# Mutating a nanobody against a Rhodospirillales phage tail protein

The site on this phage tail protein from Rhodospirillales poses a mixed chemical problem. Acidic residues and exposed backbone lie next to a hydrophobic patch, so a binder has to replace the water around polar groups while also covering nonpolar surface. The binder here is a nanobody (VHH) of 126 residues.

Target sequence: MAKPIGGTCYFKVDGVQLELASDDVTIDIQATEKKGVVAGYYTESDCIPSIEGEFVVPRSFPMQKILRMDNGTITVELKSGLTASLSGAYLADRAPVEGGKGTIKMKFEGTRGEWL

Starting nanobody: QVQLQESGGGLVMTGGSLRLSCAVSGRTGSISQSAWFRQAPGKEREFVSGMNLLEGTTYSADSVKDRFTISRDKTKNTVYLQMNSLKPEDTAVYYCAATRKFVLRWDRLESLVDYWGQGTQVTVSS

Co-folded model of the target and the binder:
């Protein structure tokens, strides 16, 4: 059985699986840390939780859904079964579609990251 | 916010063994991956071995995978590199590295390292 292209993981945006162009995936969800409690308030760490990757852009790619997303859920399931979840997700940065390759690099940020 | 301190470098004869230590202090709970890199004089820094601290899995470069083993002691917040069957080409400054990110491709890790140690010299004599 052939493995997914670029794939040691399954990458989903609001339940829709995207096709990874490579296994160049970075999960930065342990960057958030709560500091200093003042009467019901927290200060967060300097880093916003994020997940980024490079995706194949076929005709069915949900580009407009991703561009309009402002409170989505990103999940990345590793082949071990361990799953990263990013809540309150939105597209924070994107590269132009690589013309000769049909791929796009995307960085998603969110309000909360956790390992499931 | 995280400091890394290497130790255990030195002079060793070909075929010998050495264990490097990397003591991790500060906000250690934010670290997802740790790794060793090395740089020989006049060469680019290269990946040696890394560990996913969340899952405990490891990966080593092909040139050292049968000879070097990365490990850790959770109670001491220390990461080790056990180097066996050392060769003159292993002579380099060895750097401990850590990141809060979880990077799936180990060959992308160097550009995503958040914290570097100062390095420790390993010299393998013939």
């Amino acid at each position: 059985m052939a493995k997914p292209i670029g794939g040691t993981c399954y990458f989903k945006v609001d339940g829709v699986q995207l096709e990874l162009a490579s296994d160049d995936v970075t999960i930065d969800i342990q960057a958030t840390e709560k500091k200093g409690v003042v009467a019901g308030y927290y200060t967060e760490s300097d880093c916003i939780p994020s997940i980024e990757g490079e995706f194949v852009v076929p005709r069915s790619f949900p580009m407009q859904k991703i561009l309009r997303m402002d409170n989505g859920t990103i999940t990345v399931e590793l082949k071990s079964g361990l799953t990263a979840s990013l809540s309150g997700a939105y597209l924070a940065d994107r590269a132009p579609v690589e013309g000769g390759k049909g791929t796009i690099k995307m960085k998603f940020e969110g309000t909360r990251g956790e390992w499931l | 916010q995280v400091q890394l301190q290497e130790s255990g470098g030195g002079l060793v004869m070909t075929g010998g063994s050495l264990r490097l230590s990397c003591a991790v202090s500060g906000r250690t709970g934010s670290i997802s991956q740790s790794a060793w890199f090395r740089q020989a004089p006049g060469k680019e820094r290269e990946f040696v071995s890394g560990m996913n601290l969340l899952e405990g899995t490891t990966y080593s470069a092909d040139s050292v995978k049968d000879r070097f083993t990365i490990s850790r002691d959770k109670t001491k917040n220390t990461v080790y590199l056990q180097m066996n069957s050392l060769k003159p080409e292993d002579t380099a400054v060895y750097y401990c590295a850590a990141t809060r990110k979880f990077v799936l491709r180990w060959d992308r890790l160097e550009s995503l390292v958040d914290y570097w140690g100062q390095g420790t010299q390993v010299t393998v004599s013939s």

All structures and outcomes below are model predictions, and none has been checked by experiment. Numbering runs sequentially along each chain and follows no antibody scheme. Each mutant is made from, and compared with, the best design so far, called the reference. Mutations are always in the binder.

At the start, CDR3 lies along target residues Asp23 to Asp28, with binder Phe102 and Leu104 making backbone hydrogen bonds to the target's Ile27 and Val25. CDR2 meets the target's Ser80, Leu82 and Trp115.

1. Arg105 to Val. This CDR3 arginine rests against the target's Asp23 and Asp24 and forms a salt bridge with Asp23. The mutant is predicted to bind more weakly than the reference and is dropped. It has no reliable pose from which to read contacts. Valine probably suits the spot poorly because it offers the carboxylates neither a charge nor a side-chain hydrogen bond.

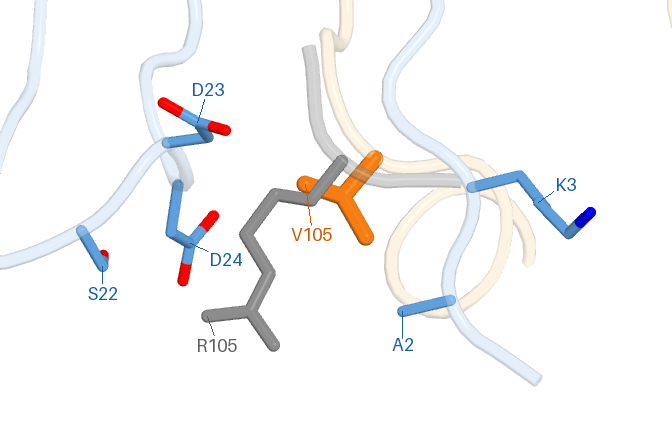
Arg105 to Val near target Asp23 and Asp24, with the old side chain gray, the new one orange and target residues blue, as in the other close-ups. In every panel, a dashed line is a polar contact in that particular model; only those that persist from model to model count as bonds in the text.

2. Arg105 to Asn. The same arginine, paired with the target's Asp23, gives way to a short neutral amide. The mutation is a predicted gain for binding, and this mutant becomes the reference. Asn105 sits against Asp23, makes a backbone-to-backbone hydrogen bond with it and also hydrogen bonds to target Asp24. Close, well-directed hydrogen bonds seem to be worth more here than an exposed salt bridge.

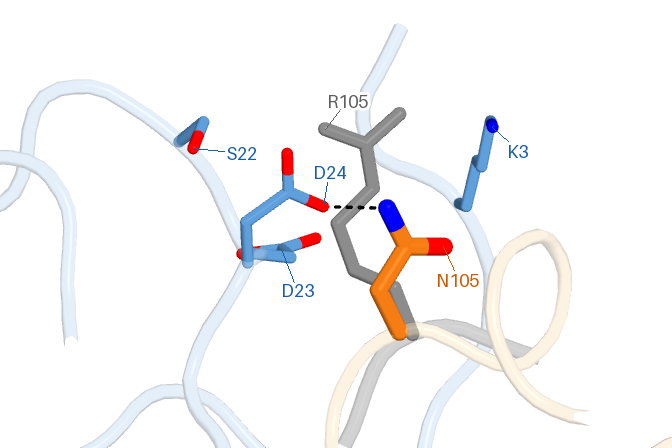
Arg105 to Asn beside target Ser22, Asp23 and Asp24.

3. Asn105 to Asp. The asparagine is hydrogen bonded to the target's Asp23 and Asp24. The resulting nanobody is modelled as a far looser binder, so Asn105 stays. No dependable complex emerges. Aspartate has nearly the same shape, but it lacks the amide's donor group and brings a negative charge up to two others, which likely explains the loss.

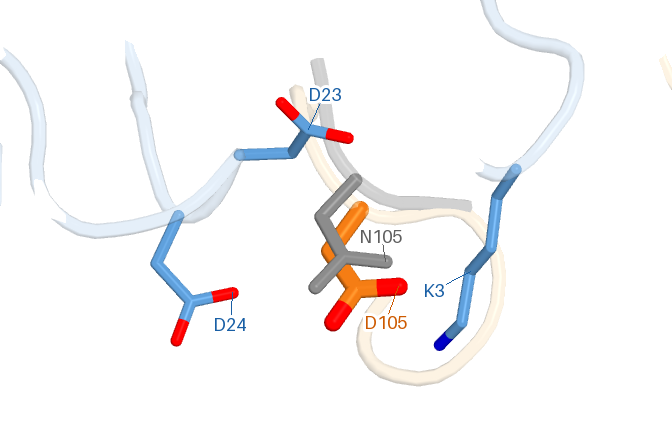
Asn105 to Asp, overlaid on the earlier pose, with target Asp23 and Asp24.

4. Lys101 to His, Val103 to Phe and Leu104 to Trp. In this CDR3 stretch, Lys101 lies on the target's Thr26 and Asp28, and Val103 grazes Val25 and Thr26. Leu104 contacts target Cys9, Asp23 and Val25 and pairs its backbone with Val25. With these mutations, the binder is expected to grip far worse, and none is kept. Its placement is uncertain. The added rings may crowd the backbone pairing, but no single mutation can be blamed.

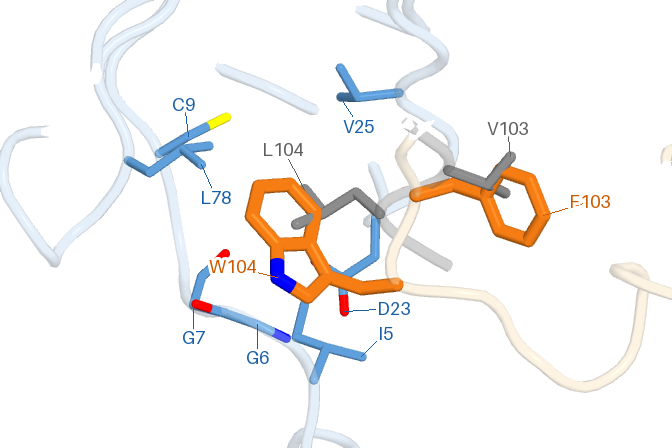
Leu104 to Trp and Val103 to Phe, overlaid on the earlier pose, near target Cys9, Asp23, Val25 and Leu78.

5. Ser30 to Arg, Leu54 to Gln and Thr57 to Ile. Ser30 in CDR1 only brushes the target's Gln30. In CDR2, Leu54 covers target Leu82 and Trp115, while Thr57 has no lasting contact. The mutant is computed to bind far more weakly and is discarded. It finds no convincing pose. Putting a polar amide on the hydrophobic patch is one plausible cause, though the other mutations may contribute.

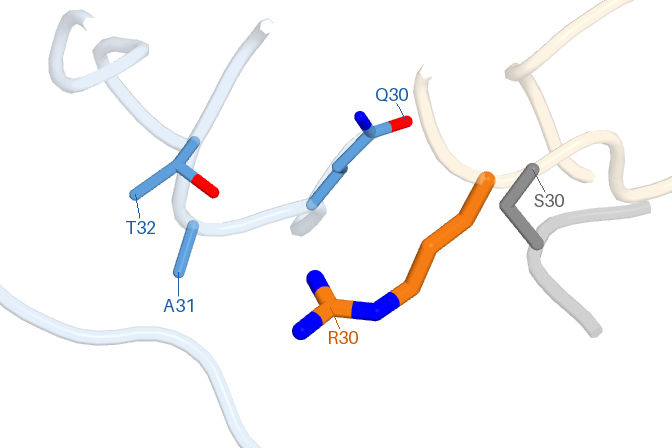
Ser30 to Arg near target Gln30, Ala31 and Thr32.

6. Arg27 to Gln. This CDR1 arginine makes only glancing contact with the target's Thr32. The mutation is predicted to make little difference to binding, and the reference is unchanged. Gln27 is just as loosely engaged, now with target Lys34. The position seems too peripheral for this loss of charge to matter.

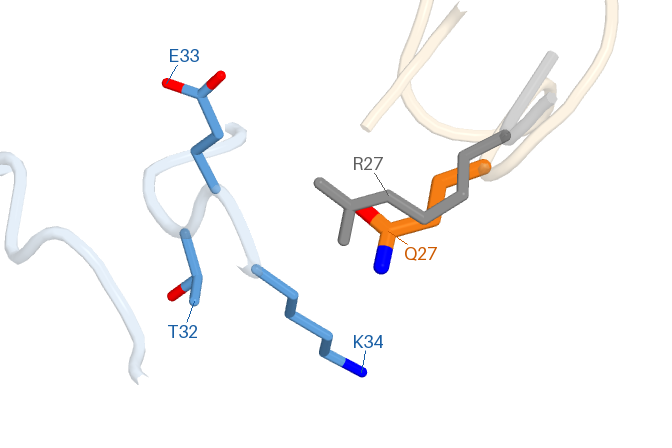
Arg27 to Gln near target Thr32, Glu33 and Lys34.

7. Ser30 to Asn. The CDR1 serine is at the limit of its reach to the target's Gln30. The result is a tighter predicted binder, which becomes the reference. Asn30 settles against Gln30. Its slightly longer side chain probably closes the gap while staying polar enough for this exposed loop.

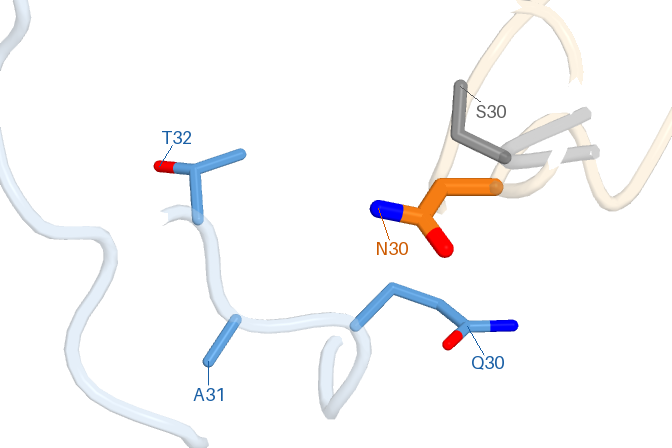
Ser30 to Asn beside target Gln30, Ala31 and Thr32.

8. Lys101 to Arg. The lysine lies across the target's Thr26 and Asp28. With arginine, the modelled grip is far worse, and Lys101 is retained. The mutant cannot be placed with confidence. Since the charge is conserved, the broader guanidinium group may fit badly against the target strand, but the contacts do not explain so large a loss.

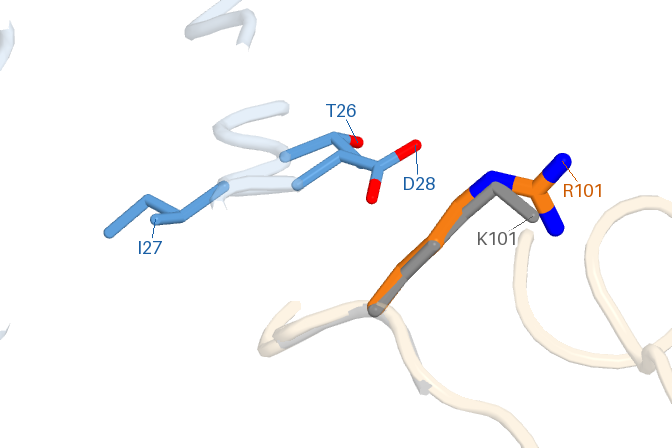
Lys101 to Arg, overlaid on the earlier pose, with target Thr26, Ile27 and Asp28.

9. Leu112 to Arg. This leucine, late in CDR3, scarcely reaches the target's Thr26. The mutant is predicted to bind far more weakly than the reference and is set aside. There is no trustworthy pose, and losing such a light contact hardly accounts for the result. Leu112 may help hold CDR3 in shape, a role that a charged residue would fill poorly.

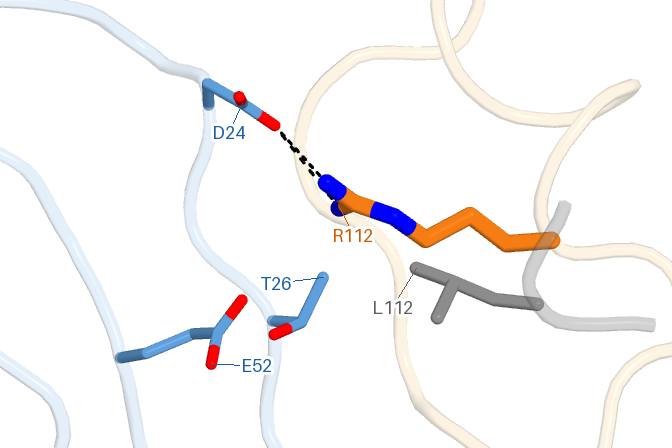
Leu112 to Arg near target Asp24, Thr26 and Glu52.

10. Leu54 to Ile, Phe102 to Leu and Leu104 to Arg. In the current reference, Leu54 rests on the target's Trp115, Phe102 on Ile27, Leu78 and Trp115, and Leu104 on Thr8, Cys9 and Val25. The latter two also pair with the target's backbone. The combination is a large predicted loss for binding and is not carried forward. No clear binding mode remains. Burying a charge at 104 is a likely problem, but the effects cannot be separated.

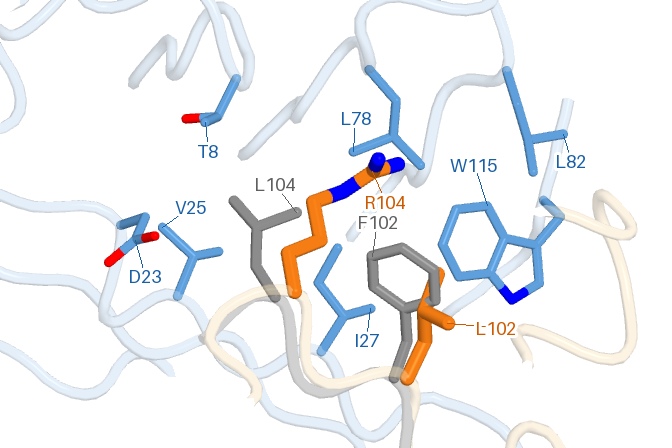
Leu104 to Arg and Phe102 to Leu, overlaid on the earlier pose, among target Val25, Ile27, Leu78 and Trp115.

11. Asn30 to Leu, Leu54 to Phe and Glu55 to Arg. Asn30 contacts the target's Gln30 and Leu54 its Trp115, while Glu55 hydrogen bonds to target Ser80 and leans on Leu82. The resulting binder is computed to be far looser, so the reference stands. Its pose is unresolved. The lost amide, the bulkier ring and the reversed charge could each be responsible.

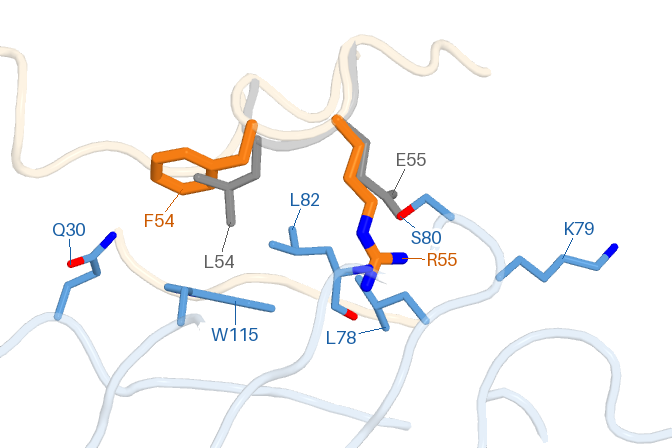
Leu54 to Phe and Glu55 to Arg, overlaid on the earlier pose, near target Ser80, Leu82 and Trp115.

12. Phe102 to Ser. The phenylalanine fills the space by the target's Ile27, Leu78 and Trp115, and its backbone bonds to Ile27. With serine, the binder is expected to grip far worse, and the mutation is dropped. No reliable complex is predicted. Serine could still make the backbone bond, so the loss probably comes from leaving the hydrophobic patch unfilled.

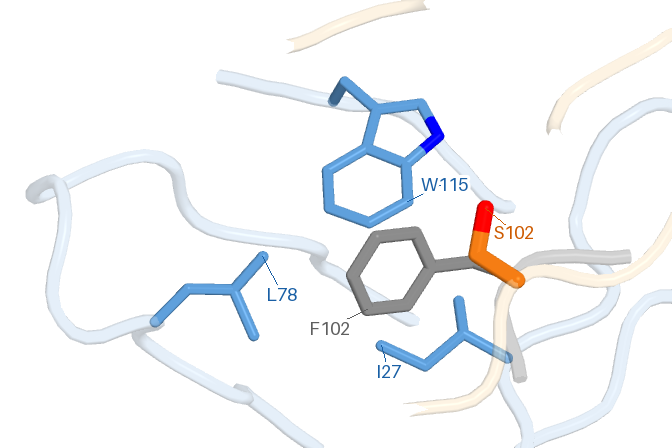
Phe102 to Ser, overlaid on the earlier pose, with target Ile27, Leu78 and Trp115.

13. Glu55 to Asp, Arg100 to Phe and Arg108 to Lys. Glu55 bonds to the target's Ser80 and touches Leu82, and Arg108 forms a salt bridge with target Asp24. Arg100, initially paired with target Asp28, now only skims Gln30, Thr32 and Cys47. The mutant is predicted to bind more tightly, and all three mutations enter the reference. Asp55 keeps the glutamate's contacts and also packs against Ser80, Phe100 rests on target Ala31, and Lys108 preserves the salt bridge. Added packing with no loss of polar pairing may explain the gain, though no one mutation can be credited.

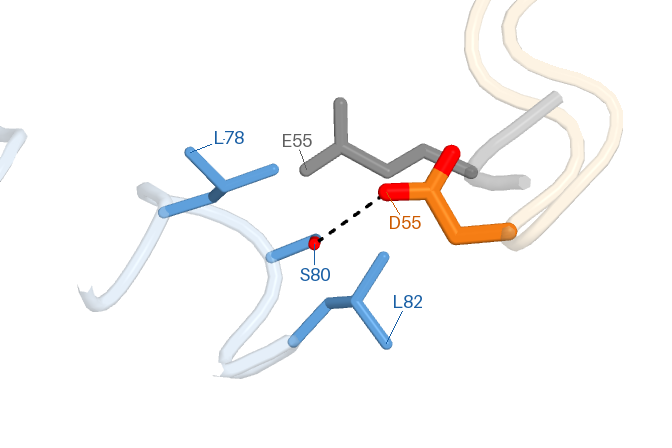
Glu55 to Asp near target Leu78, Ser80 and Leu82.

14. Tyr59 to Met. This CDR2 tyrosine has no persistent contact with the target. The mutation is neutral for predicted binding, and Tyr59 stays. Methionine does not engage the target either, presumably because the position lies outside the interface.

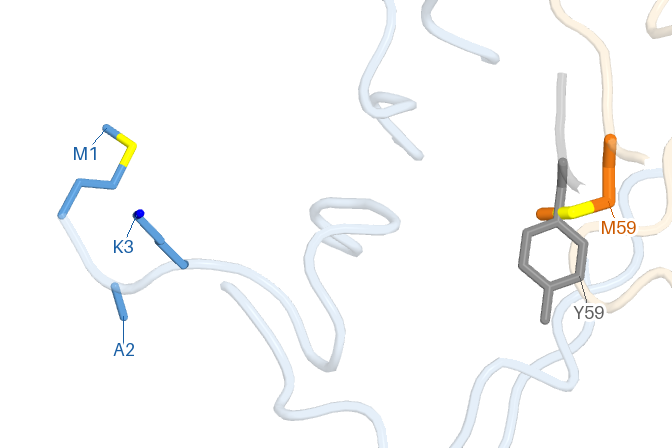
Tyr59 to Met with target Met1, Ala2 and Lys3.

15. Leu104 to Gly. The leucine sits against the target's Cys9, Asp23 and Val25, with a backbone hydrogen bond to Val25. The result is modelled as a far looser binder and is discarded. It has no well-defined pose. Glycine removes the nonpolar packing and makes the chain more flexible, and both effects probably undermine the backbone pairing.

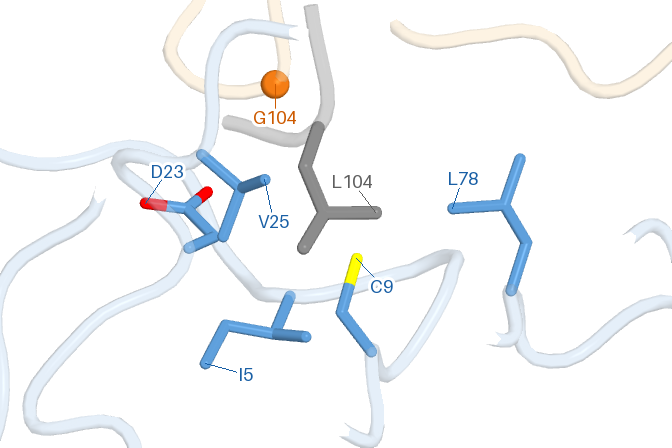
Leu104 to Gly among target Cys9, Asp23, Val25 and Leu78.

16. Phe102 to Met. The ring contacts the target's Ile27, Leu78 and Trp115, beside the backbone bond to Ile27. With methionine, the predicted grip improves, and this mutant becomes the reference. Met102 keeps the backbone bond and the packing on Ile27 and Trp115. Binder Leu104 takes over the contact with Leu78 and leaves Asp23. A flexible hydrophobic chain seems to fill the space that serine could not, while letting Leu104 move into more nonpolar surroundings.

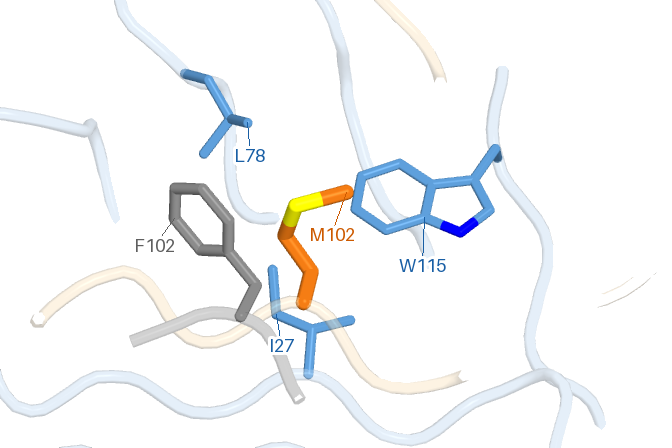
Phe102 to Met among target Ile27, Leu78 and Trp115.

17. Asn105 to Pro. The asparagine now hydrogen bonds to the target's Asp23 and Asp24 and pairs with the Asp23 backbone. The mutant is computed to bind far more weakly, so Asn105 remains. No credible pose is found. Proline has neither a backbone NH nor a polar side chain, so it likely breaks this network, and its ring may also distort the loop.

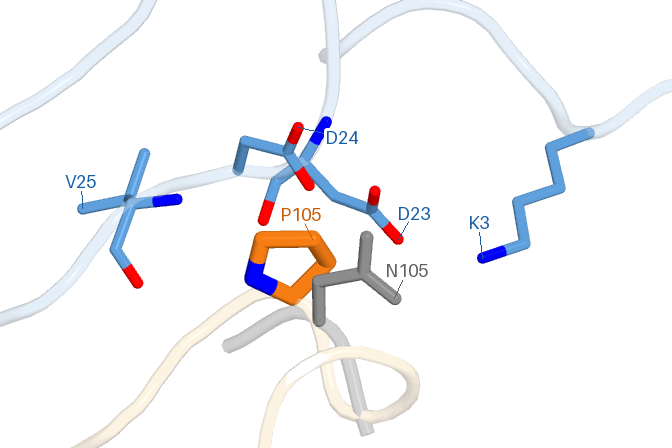
Asn105 to Pro, overlaid on the earlier pose, near target Asp23, Asp24 and Val25.

18. Glu110 to Gly. This CDR3 glutamate makes no stable contact with the target. Predicted binding is essentially unchanged, and the mutation is not kept. Gly110 also stays clear of the target, which suggests that the side chain contributes little. Elsewhere, binder Arg27 comes close to the like-charged target Lys34, with no evident net cost.

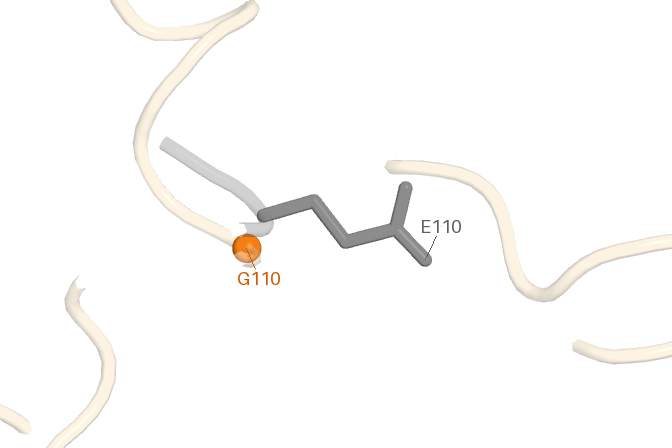
Glu110 to Gly, with no target residue close enough to be drawn.

The best design overall is mutant 16, which carries Ser30 to Asn, Glu55 to Asp, Arg100 to Phe, Phe102 to Met, Arg105 to Asn and Arg108 to Lys. It is predicted to bind far better than the starting nanobody, and its interface is modelled with confidence.

Final nanobody: QVQLQESGGGLVMTGGSLRLSCAVSGRTGNISQSAWFRQAPGKEREFVSGMNLLDGTTYSADSVKDRFTISRDKTKNTVYLQMNSLKPEDTAVYYCAATFKMVLNWDKLESLVDYWGQGTQVTVSS

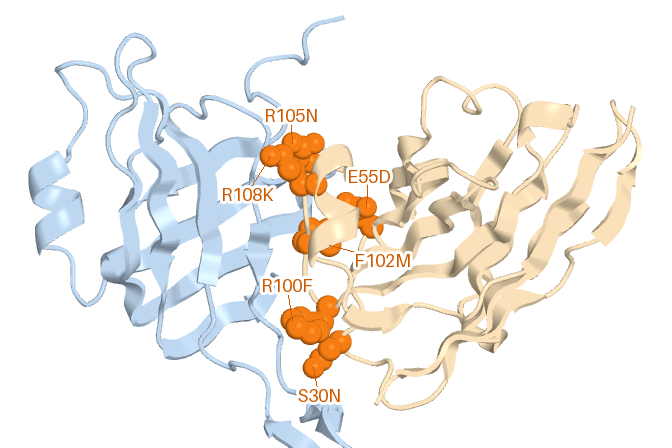
The whole final complex, with the target pale blue, the binder pale orange and side chains that differ from the start as orange spheres.

For this target, the predictions favor a CDR3 that pairs its backbone with target Asp23, Val25 and Ile27 through binder positions 105, 104 and 102. Positions 102 and 104 need sizeable hydrophobic side chains, with Met covering target Ile27 and Trp115 and Leu covering Cys9, Val25 and Leu78. Position 105 does best with the neutral amide of Asn against target Asp23 and Asp24. Lys is favored at 101, over target Thr26 and Asp28.

Around this core, Asn30 hydrogen bonds in the final model to target Thr32 and the Gln30 backbone, and Leu54 covers target Leu82 and Trp115. Asp55 at target Ser80, Phe100 at Ala31 and Lys108 at Asp24 are supported only as a set.

The predictions argue against Ser at 102, Gly at 104, Val, Asp or Pro at 105, and Arg at 101 or 112. Every replacement of Leu54 fares badly, though always alongside other mutations. The substitutions tried at binder positions 27, 59 and 110 make little difference.